Mutating a minibinder against an Actinomycetes phosphoribosyltransferase domain

The target was a phosphoribosyltransferase domain-containing protein from Actinomycetes.

Target sequence: MTPRWERKRLLRLDWPAFGDAAEELARQVMDSGFQPNVIMGIARGGLPLATVLGHLLSGRVGAIGVTRNSSDDRYAERDEVEISWLVPESLEGARVLLVDDIAGDGGTLRGVRERAGRAGATEVRAAVIVVNDGCTERPDYSVFSADDWVVFPWERPPVDHHGVVEPLLLGQGHG

Starting minibinder: MTLREILEDREDPFEALVVLLAFEIVKEYASGDPEEDRERIVRIIRDVTGLSEEQARRAADILMQ

Co-folded model of the target and the binder:
Amino acid sequence: MTPRWERKRLLRLDWPAFGDAAEELARQVMDSGFQPNVIMGIARGGLPLATVLGHLLSGRVGAIGVTRNSSDDRYAERDEVEISWLVPESLEGARVLLVDDIAGDGGTLRGVRERAGRAGATEVRAAVIVVNDGCTERPDYSVFSADDWVVFPWERPPVDHHGVVEPLLLGQGHG
Amino acid sequence: MTLREILEDREDPFEALVVLLAFEIVKEYASGDPEEDRERIVRIIRDVTGLSEEQARRAADILMQ
Repeated sequence: MTPRWERKRLLRLDWPAFGDAAEELARQVMDSGFQPNVIMGIARGGLPLATVLGHLLSGRVGAIGVTRNSSDDRYAERDEVEISWLVPESLEGARVLLVDDIAGDGGTLRGVRERAGRAGATEVRAAVIVVNDGCTERPDYSVFSADDWVVFPWERPPVDHHGVVEPLLLGQGHG
Repeated sequence: MTLREILEDREDPFEALVVLLAFEIVKEYASGDPEEDRERIVRIIRDVTGLSEEQARRAADILMQ
């Protein structure tokens, strides 16, 4: 069986393309009529996007830290995502846009949506730049759909990558 | 140990960016109690970087100067 990364192309999102993607997400949010007053970045990768979207949508920027629980605790024995920290800790009455760089299987989004509701949010929606094709807990807004390895502007490519590196750009369909 | 020494050893400049962004977020939601805010920053630094509590407290103190 050939390793998946060995046969997949690597998609590079550079800083200009990241900016274009952030503007596209802001446009989708505004077009939907959703008016978030708190933009919550899912650490770590969601914080740059949250900062930009906070500016573009005139929302206050918050952040949320998550970990995937590796314990055999019965409460955490499946795909549970644990919330490590939340700023602000209360979202009472807030209209929250949760943001992340990528949504894989959707487990993080599911956990964070539930936590935001428990913190008092009256409406919660999610935006990501990249959603994987198999994501079951899908974001409300996304720019690209891809299963390829995406390297975001702040990341370095994997050192053992042997395939083609392609730019990830708006207006060039992706899947 | 200086902040630069703490963060340089991580060999991941993104960790430093995340710490700085999170610090600015905590300041925006300042509680009015500097010790409460300091503890929030310490928790975030530990989570993002994996630093020991002592190192994270030193980093937080430097940021809050």

All structures and binding changes described here were predicted by computer, and none was measured in the lab.

The first candidate, Leu21 to Ser, was predicted to bind the target worse than the starting design, which served as the reference. Leu21, on the binder's second helix, had rested against target Leu47 and Pro48. Serine made no lasting contact, and binder Phe14 and Val18 also lost some packing. A small polar side chain probably left this hydrophobic patch uncovered.

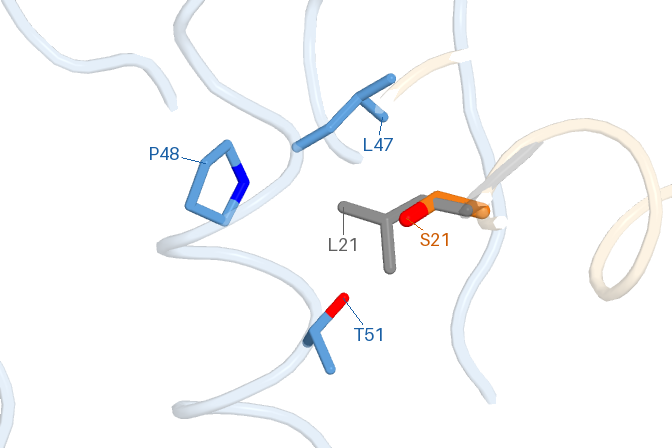
Leu21 to Ser near target Leu47, Pro48 and Thr51, with the old side chain in gray, the new one in orange and target residues in blue. Only one of the repeated predictions is pictured each time, with dashes for its possible hydrogen bonds; some don't hold up in repeat predictions, and the text doesn't count them.

In the computational screen, Tyr29 to Arg was predicted to weaken binding severely. Farther along the same binder helix, the tyrosine had lain against target Arg60, Val61, Val87 and Pro88. With arginine, the model could not place the binder reliably. Losing the ring and bringing a positive charge close to target Arg60 may both have hurt.

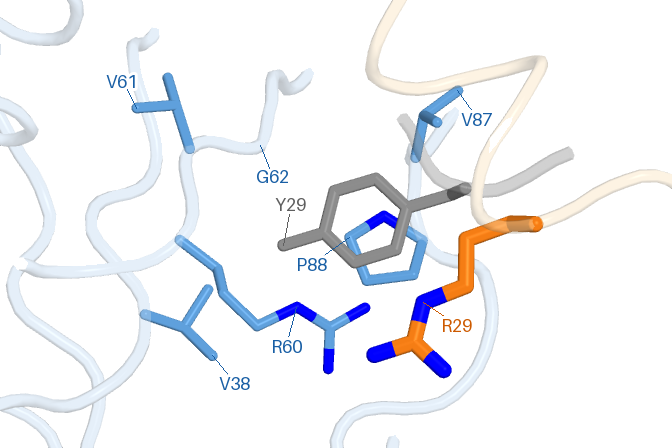
Tyr29 to Arg, with target Val38, Arg60, Val61, Val87 and Pro88.

After Tyr29 to Ile, modelled binding fell far below the reference, again without a dependable arrangement of the complex. Isoleucine is hydrophobic and uncharged, so charge alone could not account for the losses at this position. Its short, branched side chain probably could not span the surface that the flat ring had covered.

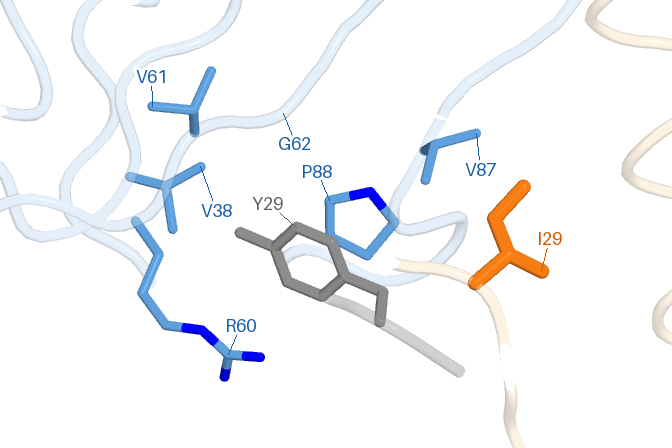
Tyr29 to Ile, overlaid on the earlier design's pose, with target Val38, Arg60, Val61, Val87 and Pro88.

The Ile25 to His candidate was expected to bind much worse. Ile25 sat one helical turn before Tyr29 and fitted against target Val61, Gly62, Ala63 and Val87. The histidine complex was too uncertain to interpret, but a polar ring was plausibly a poor match for these small, nonpolar residues.

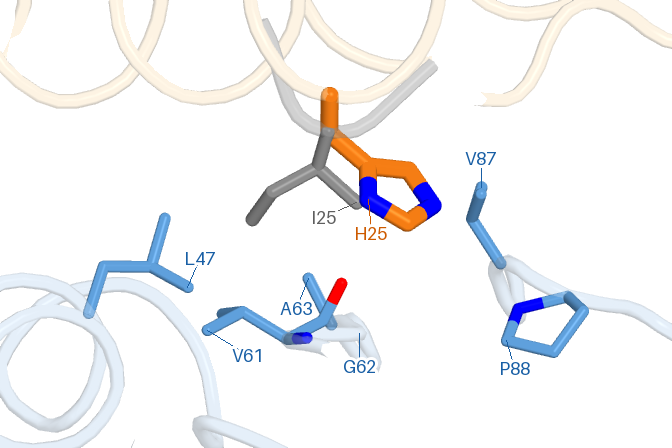
Ile25 to His, overlaid on the earlier design's pose, with target Val61, Gly62, Ala63 and Val87.

Arg43 to Phe was predicted to strengthen binding. On the binder's third helix, the arginine had formed a hydrogen bond to the backbone of target Ser84. Phenylalanine gave this up and packed against the neighboring Trp85, whose broad ring system is a natural partner for another aromatic. Elsewhere, binder Leu21 reached target Thr51 and binder Tyr29 gained a hydrogen bond to the backbone of target Val61, while binder Val18 lost touch with target Leu47. The ring contact and these adjustments apparently outweighed the losses, and this candidate became the reference.

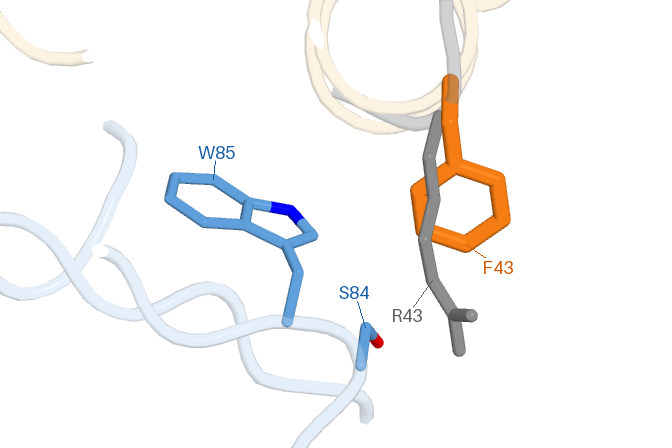
Arg43 to Phe, with target Ser84 and Trp85.

With Phe43 to Trp and Ile44 to Lys together, computed binding dropped sharply from the new reference. Both original binder residues had leaned on target Trp85, and the double mutant had no credible modelled placement. Lysine may have brought a charge into a hydrophobic contact, or tryptophan may have been too bulky, but the pairing did not separate these possibilities.

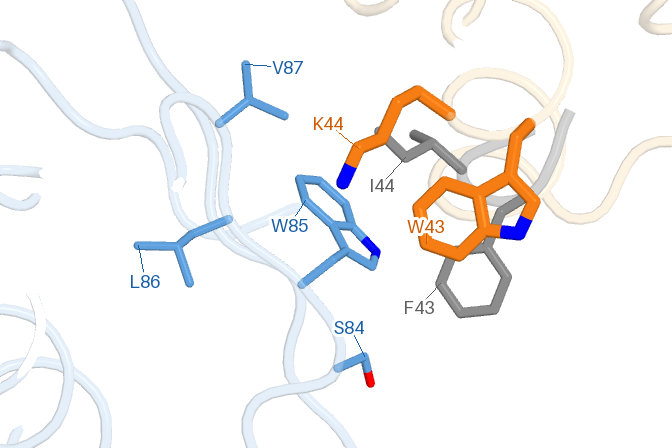
Phe43 to Trp and Ile44 to Lys, with target Ser84, Trp85, Leu86 and Val87.

The candidate combining Phe14 to Tyr with Leu21 to Arg was predicted to bind far worse. Phe14, near the start of the binder's second helix, had nestled among target Arg44, Gly45, Pro48 and Trp154, while Leu21 covered target Leu47, Pro48 and Thr51. The model settled on no reliable complex. Both mutations added polarity to nonpolar contacts, so either could have been responsible.

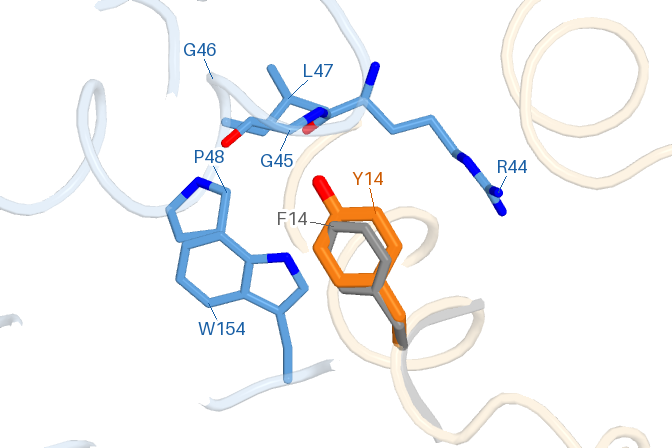
Phe14 to Tyr, with target Arg44, Gly45, Pro48 and Trp154.

The screen predicted that Phe43 to Leu would weaken binding. Where the phenylalanine had packed against target Trp85, leucine only grazed Ser84 and Trp85, and the hydrogen bond from binder Tyr29 to target Val61 disappeared. Hydrophobicity alone seemed insufficient here, and the reach and flat face of the ring probably mattered. Phe43 stayed.

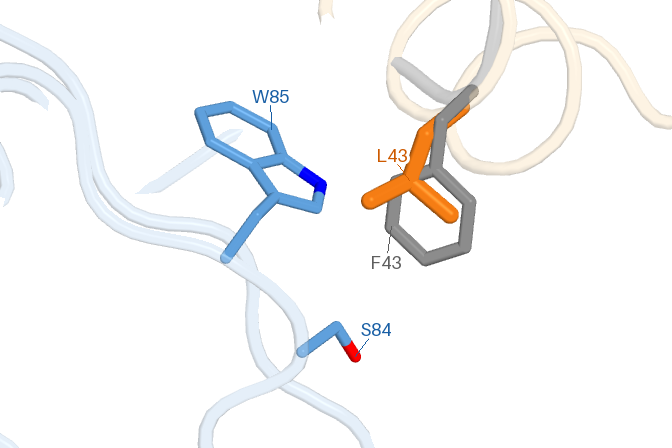
Phe43 to Leu, with target Ser84 and Trp85.

Modelled binding moved steeply downward after Glu11 to Trp and Tyr29 to Leu. Glu11, in a binder loop, had hydrogen-bonded through its backbone to target Arg156, and Tyr29 had supplied both packing and its bond to target Val61. No trustworthy complex remained to inspect. The result agreed with the earlier losses on removing the ring at position 29, although the loop mutation may have contributed.

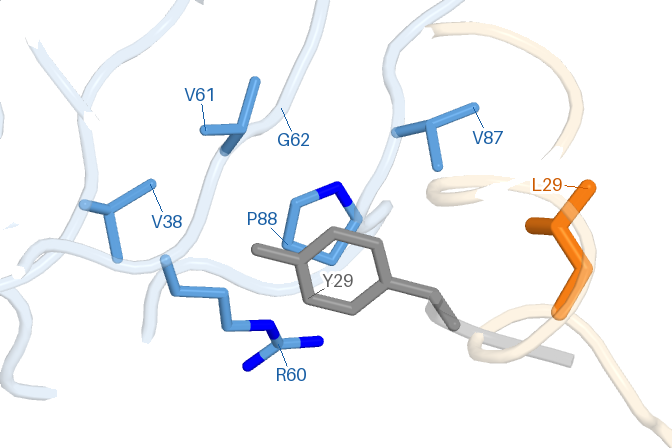
Tyr29 to Leu, with target Val38, Arg60, Val61, Val87 and Pro88.

The Leu21 to Gln candidate was computed to bind much worse than the reference. Glutamine still touched target Leu47 and made new hydrogen bonds to that residue's backbone and to Thr51. However, it lost the leucine's packing on Pro48 and Thr51, and binder Tyr29 lost its bond to target Val61. An amide must give up its bonds to water to enter an interface, so the new hydrogen bonds probably did little to repay the lost hydrophobic contact.

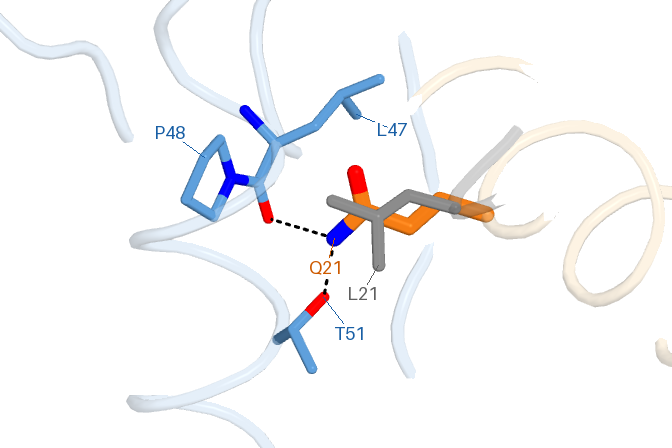
Leu21 to Gln, with target Leu47, Pro48 and Thr51.

Asp12 to Gly was predicted to weaken binding. In the reference, this residue in the loop before the binder's second helix had formed a salt bridge with target Arg44. Glycine kept no stable contact. Binder Phe14 also slipped off target Gly45 and Pro48, and binder Leu21 off target Thr51. The aspartate may therefore have both paired with the arginine and steadied the start of the helix, which a flexible glycine would do poorly.

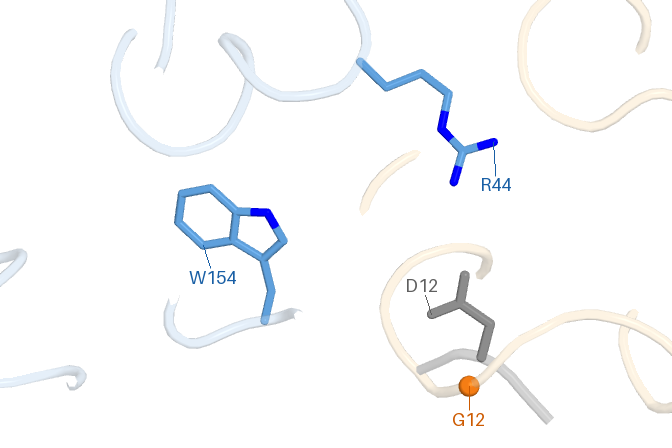
Asp12 to Gly, with target Arg44 and Trp154.

After Val19 to Met, predicted binding rose above the reference. Neither side chain at this position on the binder's second helix held a contact with the target. The only contact changes were losses, between binder Leu21 and target Thr51 and between binder Ile25 and target Val87, so the contacts did not explain the gain. The candidate became the reference, carrying Met19 and Phe43.

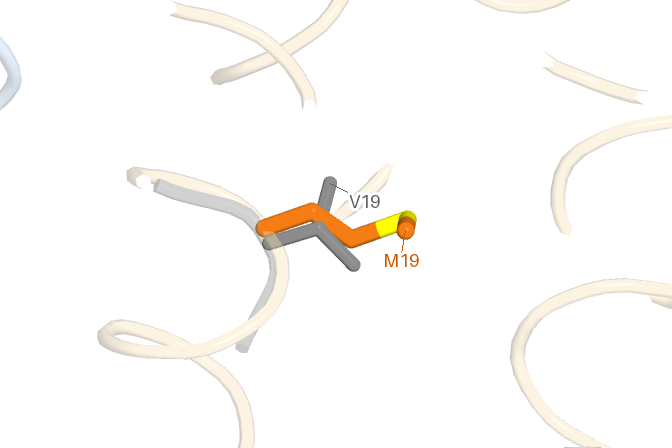
Val19 to Met, with no target residue close enough to be drawn.

The candidate pairing Glu15 to Asp with Tyr29 to Trp was predicted to bind better. Glu15 had formed a salt bridge with target Arg44 in the starting design but only brushed it in the current reference, and the shorter aspartate restored the bridge. Trp29 kept the packing on target Arg60, Val87 and Pro88 and the hydrogen bond to the Val61 backbone, while trading packing on Val61 for packing on Val38. Binder Val18 also regained target Leu47, and the backbone of binder Glu28 bonded to target Arg60. A better placed charge and a broader ring were both plausible benefits, but neither was tested alone. Both mutations were carried into the new reference.

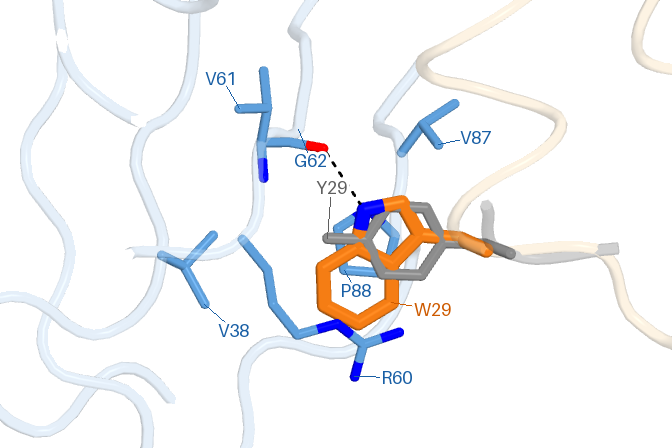
Tyr29 to Trp, with target Val38, Arg60, Val61, Val87 and Pro88.

In the screen, Leu21 to Arg on its own was predicted to weaken binding greatly. Arginine replaced the leucine's packing on target Leu47 and Pro48 with a hydrogen bond to Thr51, and binder Ile25 regained target Val87. As with glutamine, a polar bond appeared to be a poor substitute for covering the patch. This mutation could thus have been enough to explain the earlier loss when it was paired with Phe14 to Tyr.

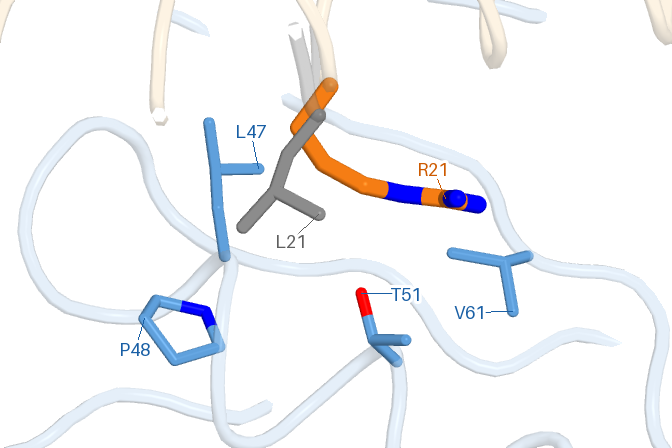
Leu21 to Arg, with target Leu47, Pro48, Thr51 and Val61.

Following Phe14 to Leu and Ile44 to Tyr, modelled binding fell well below the reference. Leu14 still met target Arg44 and Trp154 but no longer reached Gly45 or Pro48. Tyr44 kept its contact with target Trp85 and added Val87, while binder Ile25 and Val48 picked up target Val87 and Trp85, respectively. Despite that added packing, the pair fared badly. A poorly filled site at position 14 was one possible cause, though an awkward fit of the tyrosine could not be excluded.

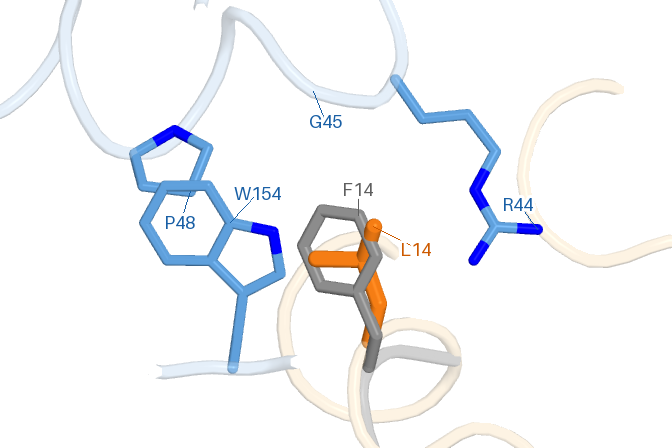
Phe14 to Leu, with target Arg44, Gly45, Pro48 and Trp154.

The Leu21 to Phe candidate was expected to bind worse. Phenylalanine retained the leucine's contacts with target Leu47 and Pro48 and added Thr51, so the contacts alone did not account for the decline. Taken with the serine, glutamine and arginine results, this suggested that the site was sensitive to shape as well as hydrophobicity. Leu21 stayed.

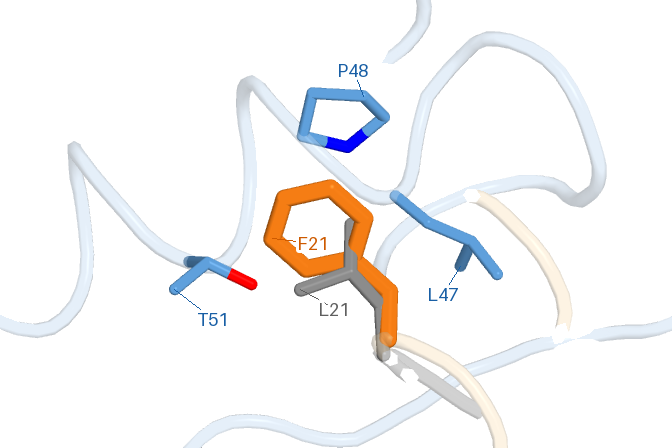
Leu21 to Phe, with target Leu47, Pro48 and Thr51.

The best design overall carried Glu15 to Asp, Val19 to Met, Tyr29 to Trp and Arg43 to Phe. It was predicted to bind far better than the starting design, and its interface was modelled with confidence.

Best design: MTLREILEDREDPFDALVMLLAFEIVKEWASGDPEEDRERIVFIIRDVTGLSEEQARRAADILMQ

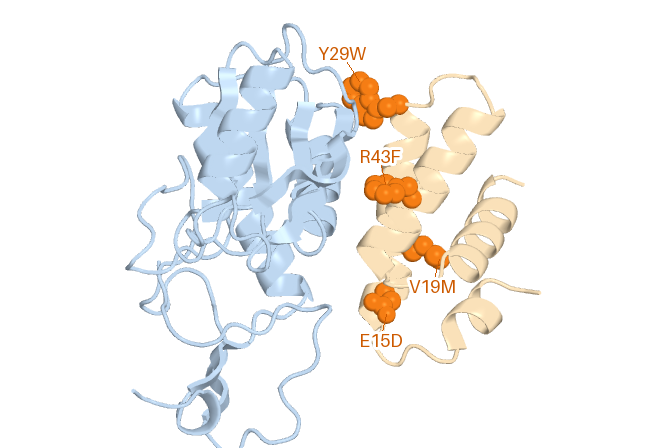
The whole final complex, with the target in pale blue, the binder in pale orange and side chains that differ from the start as orange spheres.

The predictions favored a binder whose second helix laid well-fitted nonpolar side chains along the target. These were Phe14 against target Gly45, Pro48 and Trp154, Leu21 against Leu47 and Pro48, Ile25 against Val61, Gly62 and Ala63, and a large aromatic at position 29 against Arg60, Val87 and Pro88. On the third helix, they favored phenylalanine at position 43 against target Trp85, alongside binder Ile44 and Asp47. Acidic residues flanked this core, with binder Asp12 and Asp15 pairing with target Arg44 and binder Glu28 with target Arg60. Met19 was favored without a clear structural reason, and the evidence for Phe14, Asp15, Trp29 and Ile44 came only from paired mutations.

The changes to avoid, according to the predictions, were polar or charged residues at binder position 21, even when they made hydrogen bonds, along with phenylalanine there, histidine at 25, loss of the ring at 29 or 43, and glycine in place of Asp12.